The target was a response regulator receiver protein from Hirschia.

Target sequence: MVIDNAQKSRARNPSILVVDDHANISKLVEAYIIKAGLSHIRIQHADCLEIACLKIESDTPDLILLDNLLPPHFDFRQSIKELDGAFSGPIILFSSEIPINIGEEDADQRLAAIISKDDISSKNFIETIQQQISI

Starting nanobody, numbered sequentially rather than by an antibody scheme: QVQLVESGGGLVQAGGSLRLSCTASGYSISSDLLAWYRQAPGKERELVAAISNSGRTYYADSVKGRFTISRDNTKNTVSLQMDSLKPEDTAVYYCNAEHDNEENGRYEDFWGQGTQVTVSS

Folding the sequences together gives this model.
């Protein structure tokens, strides 16, 4: 069916919004997604929460990868408070260092998963993403 | 080939106005999130204003009330009207577009080369 194929190829492919003040992180995520054979997943980047909120409004992502340190915030919990008004989908904490006391606050329950940036090349990174984005 | 070209920068006295323009070629901006960033010497690039494909806008607190972002999809242009300019607005201003390439399903980030704005006291 031409309509079915065209809708699948032009229908909204799943998307990930990477919220990180370092632009190279989203490029690395995209590279590993492509290497895993998942190039249909669209990757967006926001270097601050304000841009993230505009992009969420424009094209709601299926998943957010949120950095822990996102100036002016020094802790992901503050960033989650700002995102909760705009986004209800899964959020993965994607950080170089994972807070020691994670799991002890209400904001921590908002996270769908936690992944260290050191694990970006691992099978666990790809599997965790696939679990959140019903492929 | 995709290209974003800024114009309208220059030297202006404090309290003056400038209008920056960014024209895209090689593709249509109609579905893009468009933004202006600026970078002063020795500082990190910062977001100044953004406008979504639906026309919603964002402004940094430092420029709110003085700057106006607008888009004209028929001219393939995004503009930044800058009024009541201050010396601290001196920077290189960059046009940015995030484009959803429907043919390959990827988002693409396009940047202009920048235009200098200098505000003298």
């Amino acid at each position: 069916m031409v309509i079915d194929n065209a809708q699948k190829s032009r229908a909204r492919n799943p998307s990930i919004l990477v919220v990180d003040d370092h632009a190279n992180i989203s490029k690395l995520v995209e590279a590993y997604i492509i290497k895993a054979g998942l190039s249909h997943i669209r990757i967006q980047h926001a270097d601050c929460l304000e841009i993230a909120c505009l992009k969420i409004e424009s094209d709601t992502p299926d998943l957010i990868l949120l950095d822990n340190l996102l100036p002016p915030h020094f802790d992901f919990r503050q960033s989650i408070k700002e995102l909760d008004g705009a986004f209800s989908g899964p959020i993965i904490l994607f950080s170089s260092e994972i807070p020691i006391n994670i799991g002890e606050e209400d904001a921590d329950q908002r996270l769908a998963a936690i992944i260290s940036k050191d694990d970006i090349s691992s099978k666990n990174f790809i599997e965790t993403i696939q679990q959140q984005i019903s492929i | 080939q995709v290209q974003l070209v800024e114009s309208g920068g220059g030297l202006v006295q404090a309290g003056g106005s400038l209008r920056l323009s960014c024209t895209a070629s090689g593709y249509s901006i109609s579905s893009d999130l468009l933004a202006w960033y600026r970078q002063a010497p020795g500082k990190e690039r910062e977001l100044v204003a953004a406008i979504s494909n639906s026309g919603r806008t964002y402004y940094a607190d430092s420029v709110k009330g003085r700057f106006t972002i607008s888009r004209d999809n028929t001219k393939n242009t995004v503009s930044l009207q800058m009024d009541s300019l201050k010396p601290e607005d001196t920077a290189v201003y960059y046009c940015n577009a995030e484009h959803d390439n429907e043919e390959n399903g990827r988002y693409e980030d396009f940047w202009g080369q920048g235009t200098q704005v200098t505000v003298s006291s």

All structures and binding changes here were computed predictions, not measurements.

Trial 1 made the binder substitutions L33Q and G105F. L33 in CDR1 rested against target L54 and K55, while G105 in CDR3 grazed target N13, H40 and R42. For predicted binding, the pair was very harmful. The variant could not be placed reliably. A polar amide may have suited the greasy patch poorly, or phenylalanine may have restricted the loop.

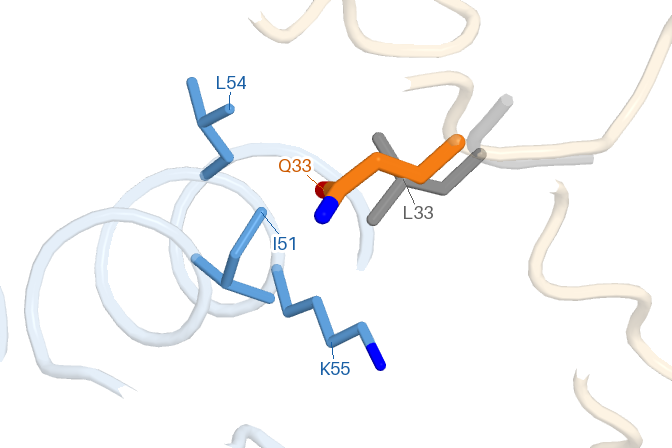
Binder L33Q near target I51, L54 and K55, with the old side chain gray, the new one orange and target residues blue. These views use one predicted model apiece and draw its polar contacts as dashes; some don't hold up in repeat predictions, and the text doesn't count them.

Trial 2 combined N53S and Y58L in CDR2. N53 hydrogen-bonded to target S58, and Y58 lay against target E50. Computationally, this binder bound comparably to the parent sequence, which was retained. Serine made no lasting contact, whereas leucine reached target E50, I51 and L54, so extra packing may have offset the lost hydrogen bond.

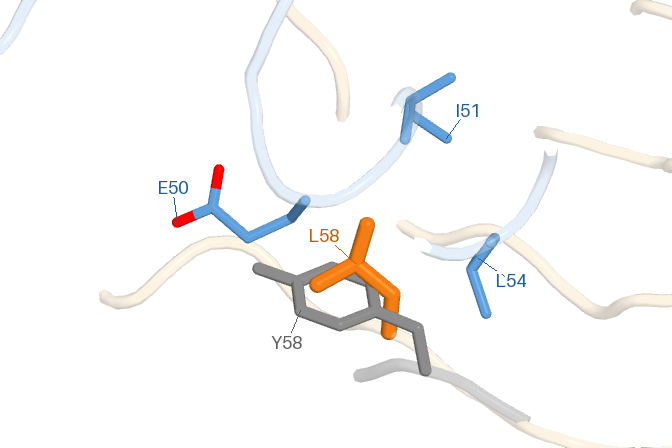
Binder Y58L beside target E50, I51 and L54.

Trial 3 paired R106Y with Y107F. R106 brushed target E30 and S39, while Y107 hydrogen-bonded to target R42 and D59 and leaned on R42 and Q44. In predicted binding, the variant was impaired. No dependable pose emerged to show which substitution was responsible.

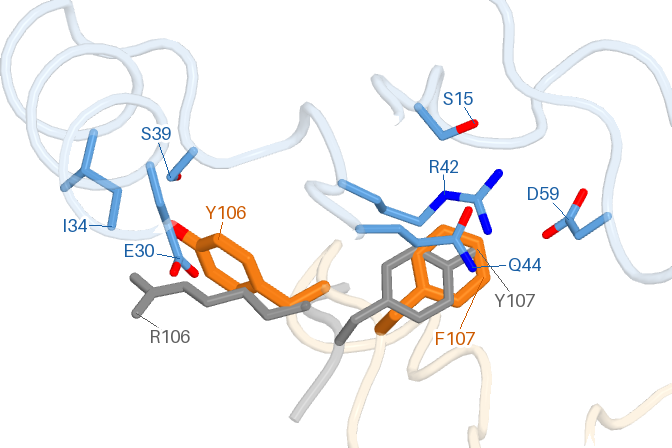
Binder R106Y and Y107F with target E30, R42, Q44 and D59.

Trial 4 introduced N53L, R56Y and R106Y. N53 bonded to target S58, R56 formed a salt bridge with target E57, and R106 made only glancing contacts. The set was predicted to be very harmful to binding. Its geometry was unresolved, but leucine could not have kept the side-chain hydrogen bond, nor tyrosine the salt bridge.

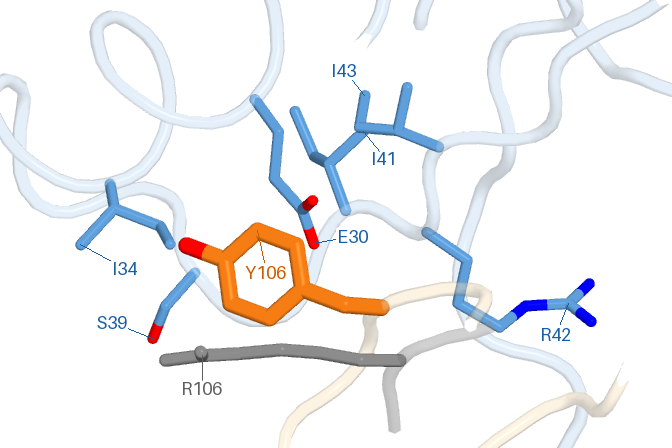
Binder R106Y, overlaid on the earlier pose, near target E30, I34 and S39.

Trial 5 tested D100Y, E102W and Y107R. D100 paired with target R42 but sat near the like-charged D59, E102 skimmed target R10, and Y107 engaged target R42, Q44 and D59. Computationally, this binder bound far less favorably than the parent sequence. It had no trustworthy placement. Removing two acids and adding a base may have suited the surroundings of target R42 poorly.

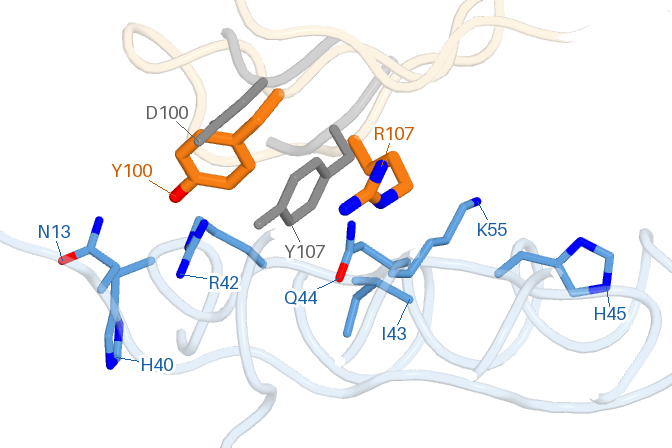
Binder Y107R and D100Y, overlaid on the earlier pose, near target R42, Q44 and K55.

Trial 6 made N53Q, R56Q and Y107S, at positions touching target S58, E57 and the R42 region, respectively. In modelled binding, the variant was severely impaired. Its pose was uncertain, though the loss of both a salt bridge and a broad aromatic surface was a plausible cause.

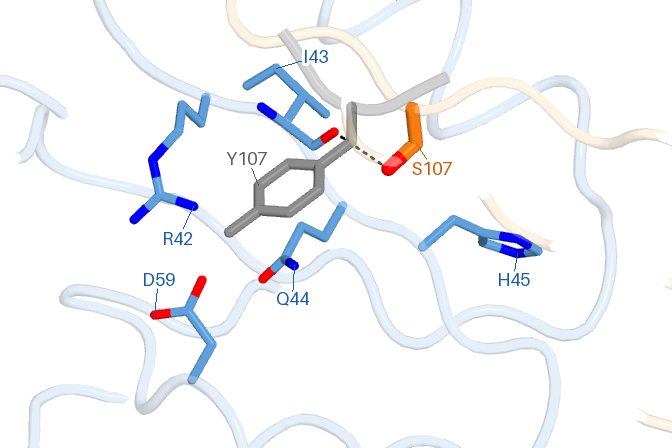
Binder Y107S near target R42, Q44 and D59.

Trial 7 combined L33V and Y107F. L33 contacted target L54 and K55, while Y107 lay on target R42 and Q44 and hydrogen-bonded to R42 and D59. For predicted binding, the pair was highly beneficial, and the variant became the parent sequence. Both new residues kept the packing, although the tyrosine's hydrogen bonds disappeared. Elsewhere, binder Y37 gained a hydrogen bond to target D47, N53 settled against target S58, and D109 formed a salt bridge with target K55. Slightly smaller nonpolar side chains may have let the binder seat more closely, but neither substitution was tested alone.

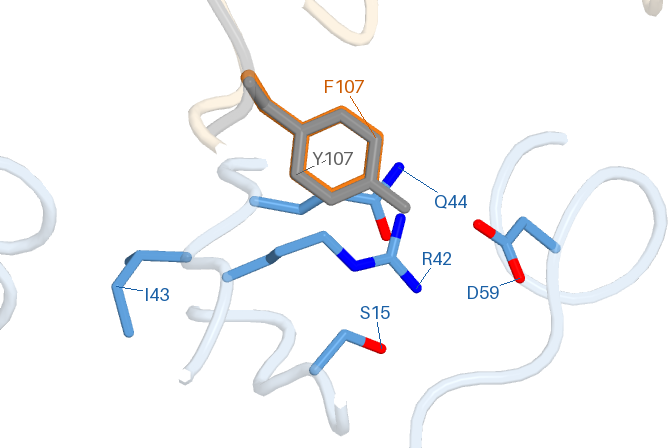
Binder Y107F beside target R42, Q44 and D59.

Trial 8 introduced A35F and A50F. Both alanines lightly touched target I51, and A50 also grazed target L54. Computationally, this binder bound much less favorably than the parent sequence. No reliable complex was found, perhaps because two phenyl rings could not fit where methyl groups had been.

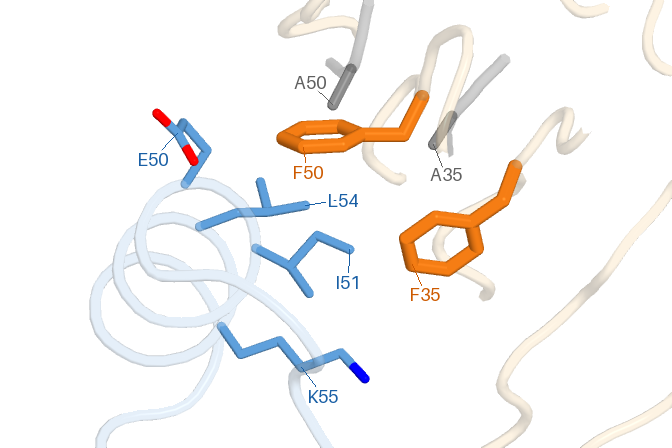
Binder A50F and A35F with target E50, I51, L54 and K55.

Trial 9 tested V33T, N53K and F107V. V33 sat against target L54 and K55, N53 bonded to target S58, and F107 covered target R42 and Q44. The variant's predicted binding was greatly impaired. Its new contacts could not be established. Added polarity at 33, a long cation at 53 or the missing ring at 107 could each have contributed.

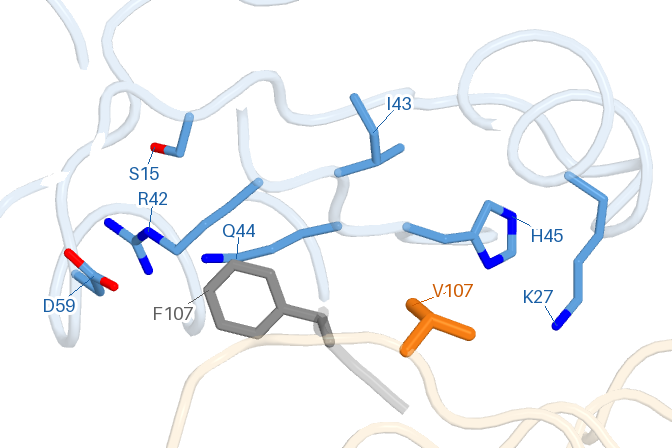
Binder F107V near target R42, I43 and Q44.

Trial 10 paired S52D with Y58W. S52 rested on target L54, and Y58 on target E50. For binding to the target, the pair was predicted to be very harmful. The pose was undetermined, but aspartate may have been unwelcome between a leucine and the acidic target E57, and tryptophan added considerable bulk.

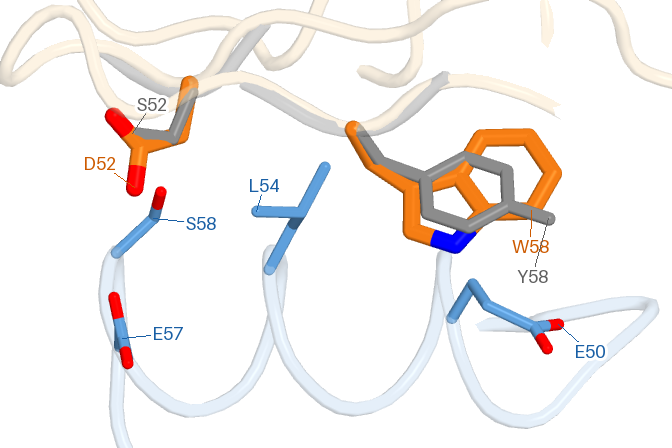
Binder Y58W and S52D, overlaid on the earlier pose, with target E50, L54 and E57.

Trial 11 made F107L and D109N. F107 lay across target R42 and Q44, and D109 formed a salt bridge with target K55. Computationally, this binder compared very unfavorably with the parent sequence. It could not be positioned with confidence. Losing the flat ring, the charge pair or both may have loosened CDR3.

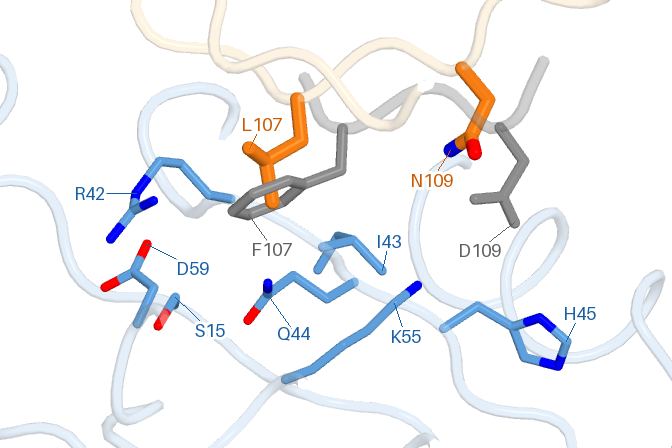
Binder F107L and D109N near target R42, Q44 and K55.

Trial 12 combined A50H and R106N. A50 just reached target I51 and L54, while R106 in this parent sequence lay against target E30 and formed a salt bridge with it. In predicted binding, the variant was strongly impaired. No credible pose resulted. Histidine may have crowded the target helix, and asparagine lacked the charge to pair with E30.

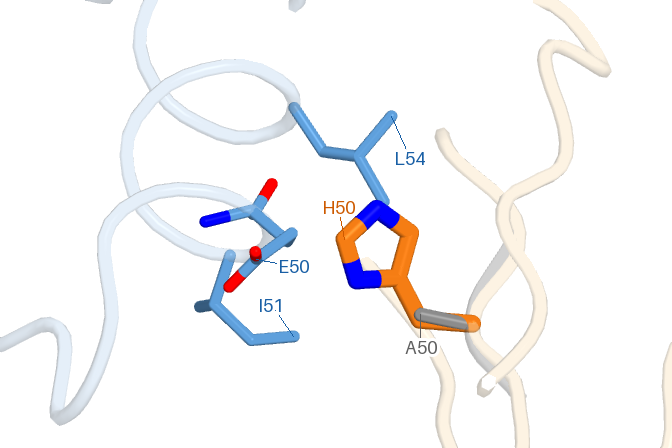
Binder A50H, overlaid on the earlier pose, beside target E50, I51 and L54.

Trial 13 introduced I51V, N53E and R56Q. Binder I51 grazed target L54, N53 bonded to target S58, and R56 lay along target L54 and E57, pairing with the acid. The set was harmful to predicted binding. V51 remained marginal, E53 only brushed S58, and Q56 kept L54 but lost E57. The bridge from binder D109 to target K55 also vanished. These lost polar contacts probably accounted for the decline.

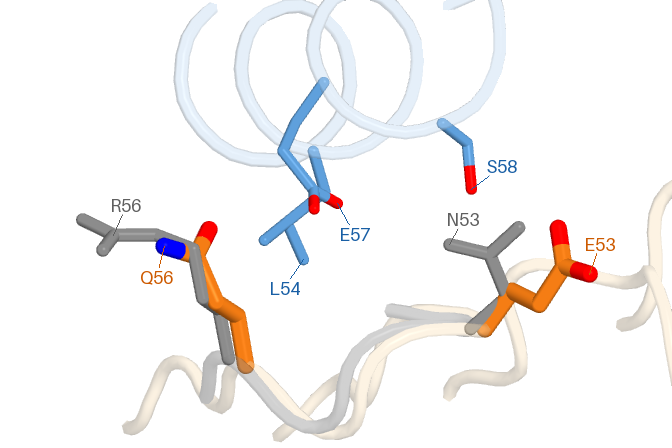
Binder R56Q and N53E with target L54, E57 and S58.

Trial 14 tested E98D and E102P. E98 nestled against target Q44 and K55, with a hydrogen bond to the first and a salt bridge to the second. E102 had no persistent contact. Computationally, this binder bound favorably compared with the parent sequence and replaced it. D98 kept the same interactions, P102 made no stable contact, and binder D109 lost its bridge to K55. The contacts did not explain the gain, though a shorter acid or a stiffer loop might have helped.

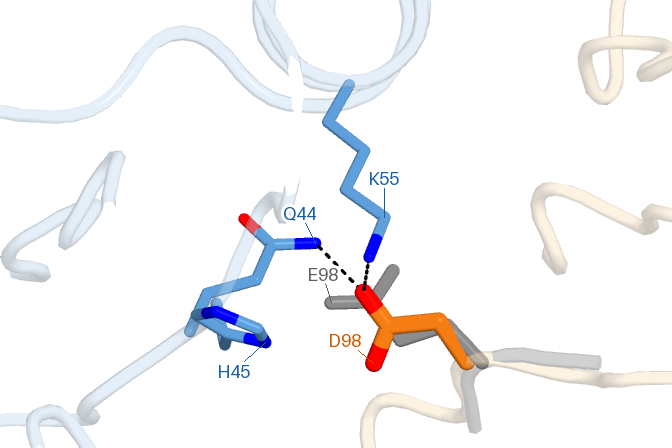
Binder E98D beside target Q44, H45 and K55.

Trial 15 paired N53D with F107E. N53 touched and hydrogen-bonded to target S58, and F107 spanned target R42, I43 and Q44. In modelled binding, the variant was impaired. D53 kept only the hydrogen bond. E107 touched Q44, bonded to the backbone of target H45 and paired with target K55, while binder D98 lost its hold on Q44. The new polar contacts apparently did not repay the lost packing.

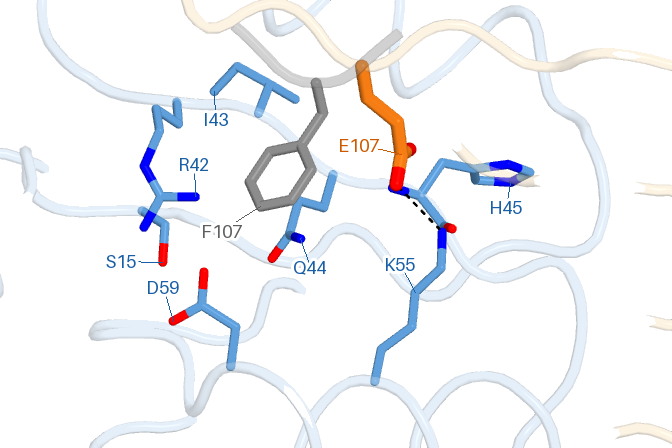
Binder F107E with target Q44, H45 and K55.

Trial 16 made S52D and Y58M. S52 now hydrogen-bonded to target E57, and Y58 leaned on target E50. For predicted binding, the pair was harmful. M58 still met E50, D52 lay against target L54, and R106 gained a bond to the backbone of target S39. However, V33 lost L54 and N53 lost target S58. Repulsion between D52 and E57 may have displaced CDR2, which would also fit trial 10.

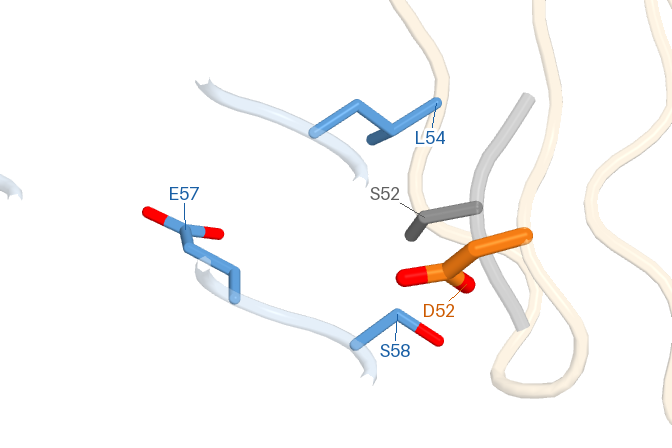
Binder S52D near target L54, E57 and S58.

Trial 17 combined S54R, E108Y and D109I. Binder S54 hydrogen-bonded to target E57, while neither acid had a consistent partner. Computationally, this binder bound more favorably than the parent sequence, and it was kept. The pose shifted. R54 lay against target S58 and bonded to its backbone, I109 met target H45, and Y108 made no lasting contact. V33 traded target L54 for I51, and D100 gained packing and a hydrogen bond with target Q44. S52 lost its bond to E57, and N53 its packing against S58. The new packing and reduced negative charge may both have helped, but the three substitutions could not be separated.

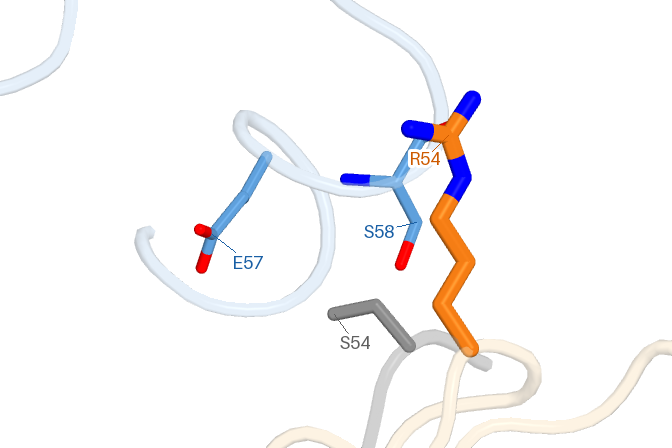
Binder S54R beside target E57 and S58.

The best design carried L33V, S54R, E98D, E102P, Y107F, E108Y and D109I. It had a confidently modelled interface and was predicted to bind far better than the starting nanobody.

Final sequence: QVQLVESGGGLVQAGGSLRLSCTASGYSISSDVLAWYRQAPGKERELVAAISNRGRTYYADSVKGRFTISRDNTKNTVSLQMDSLKPEDTAVYYCNADHDNPENGRFYIFWGQGTQVTVSS

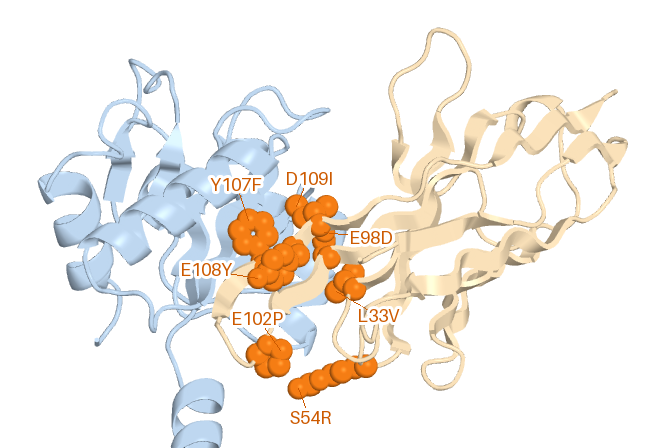
The final complex, with the target pale blue, the binder pale orange and side chains that differ from the start as orange spheres.

Against the target helix bearing I51, L54 and K55, the predictions favored nonpolar binder residues of modest size: V33 and L47, with alanines at 35 and 50. Around them, binder Y37 bonded to target D47, Y58 rested on target E50, and a small, neutral S52 met target L54. The end of that helix suited cations and hydrogen-bond donors, with R56 pairing with target E57, and N53 and R54 bonding to target S58.

In CDR3, the predictions favored acids at 98 and 100 facing target K55, arginine at 106 facing target E30, and a hydrophobic residue at 109 against target H45. They also favored phenylalanine at 107, which in the final pose lay against target S26, K27, E30, I43 and H45. Since every trial changed several residues, these preferences were inferred from combinations. On that basis, the predictions argued against bulk at 35 and 50, polar residues at 33, acids at 52 and 53, and giving up the arginines at 56 and 106 or the aromatic ring at 107.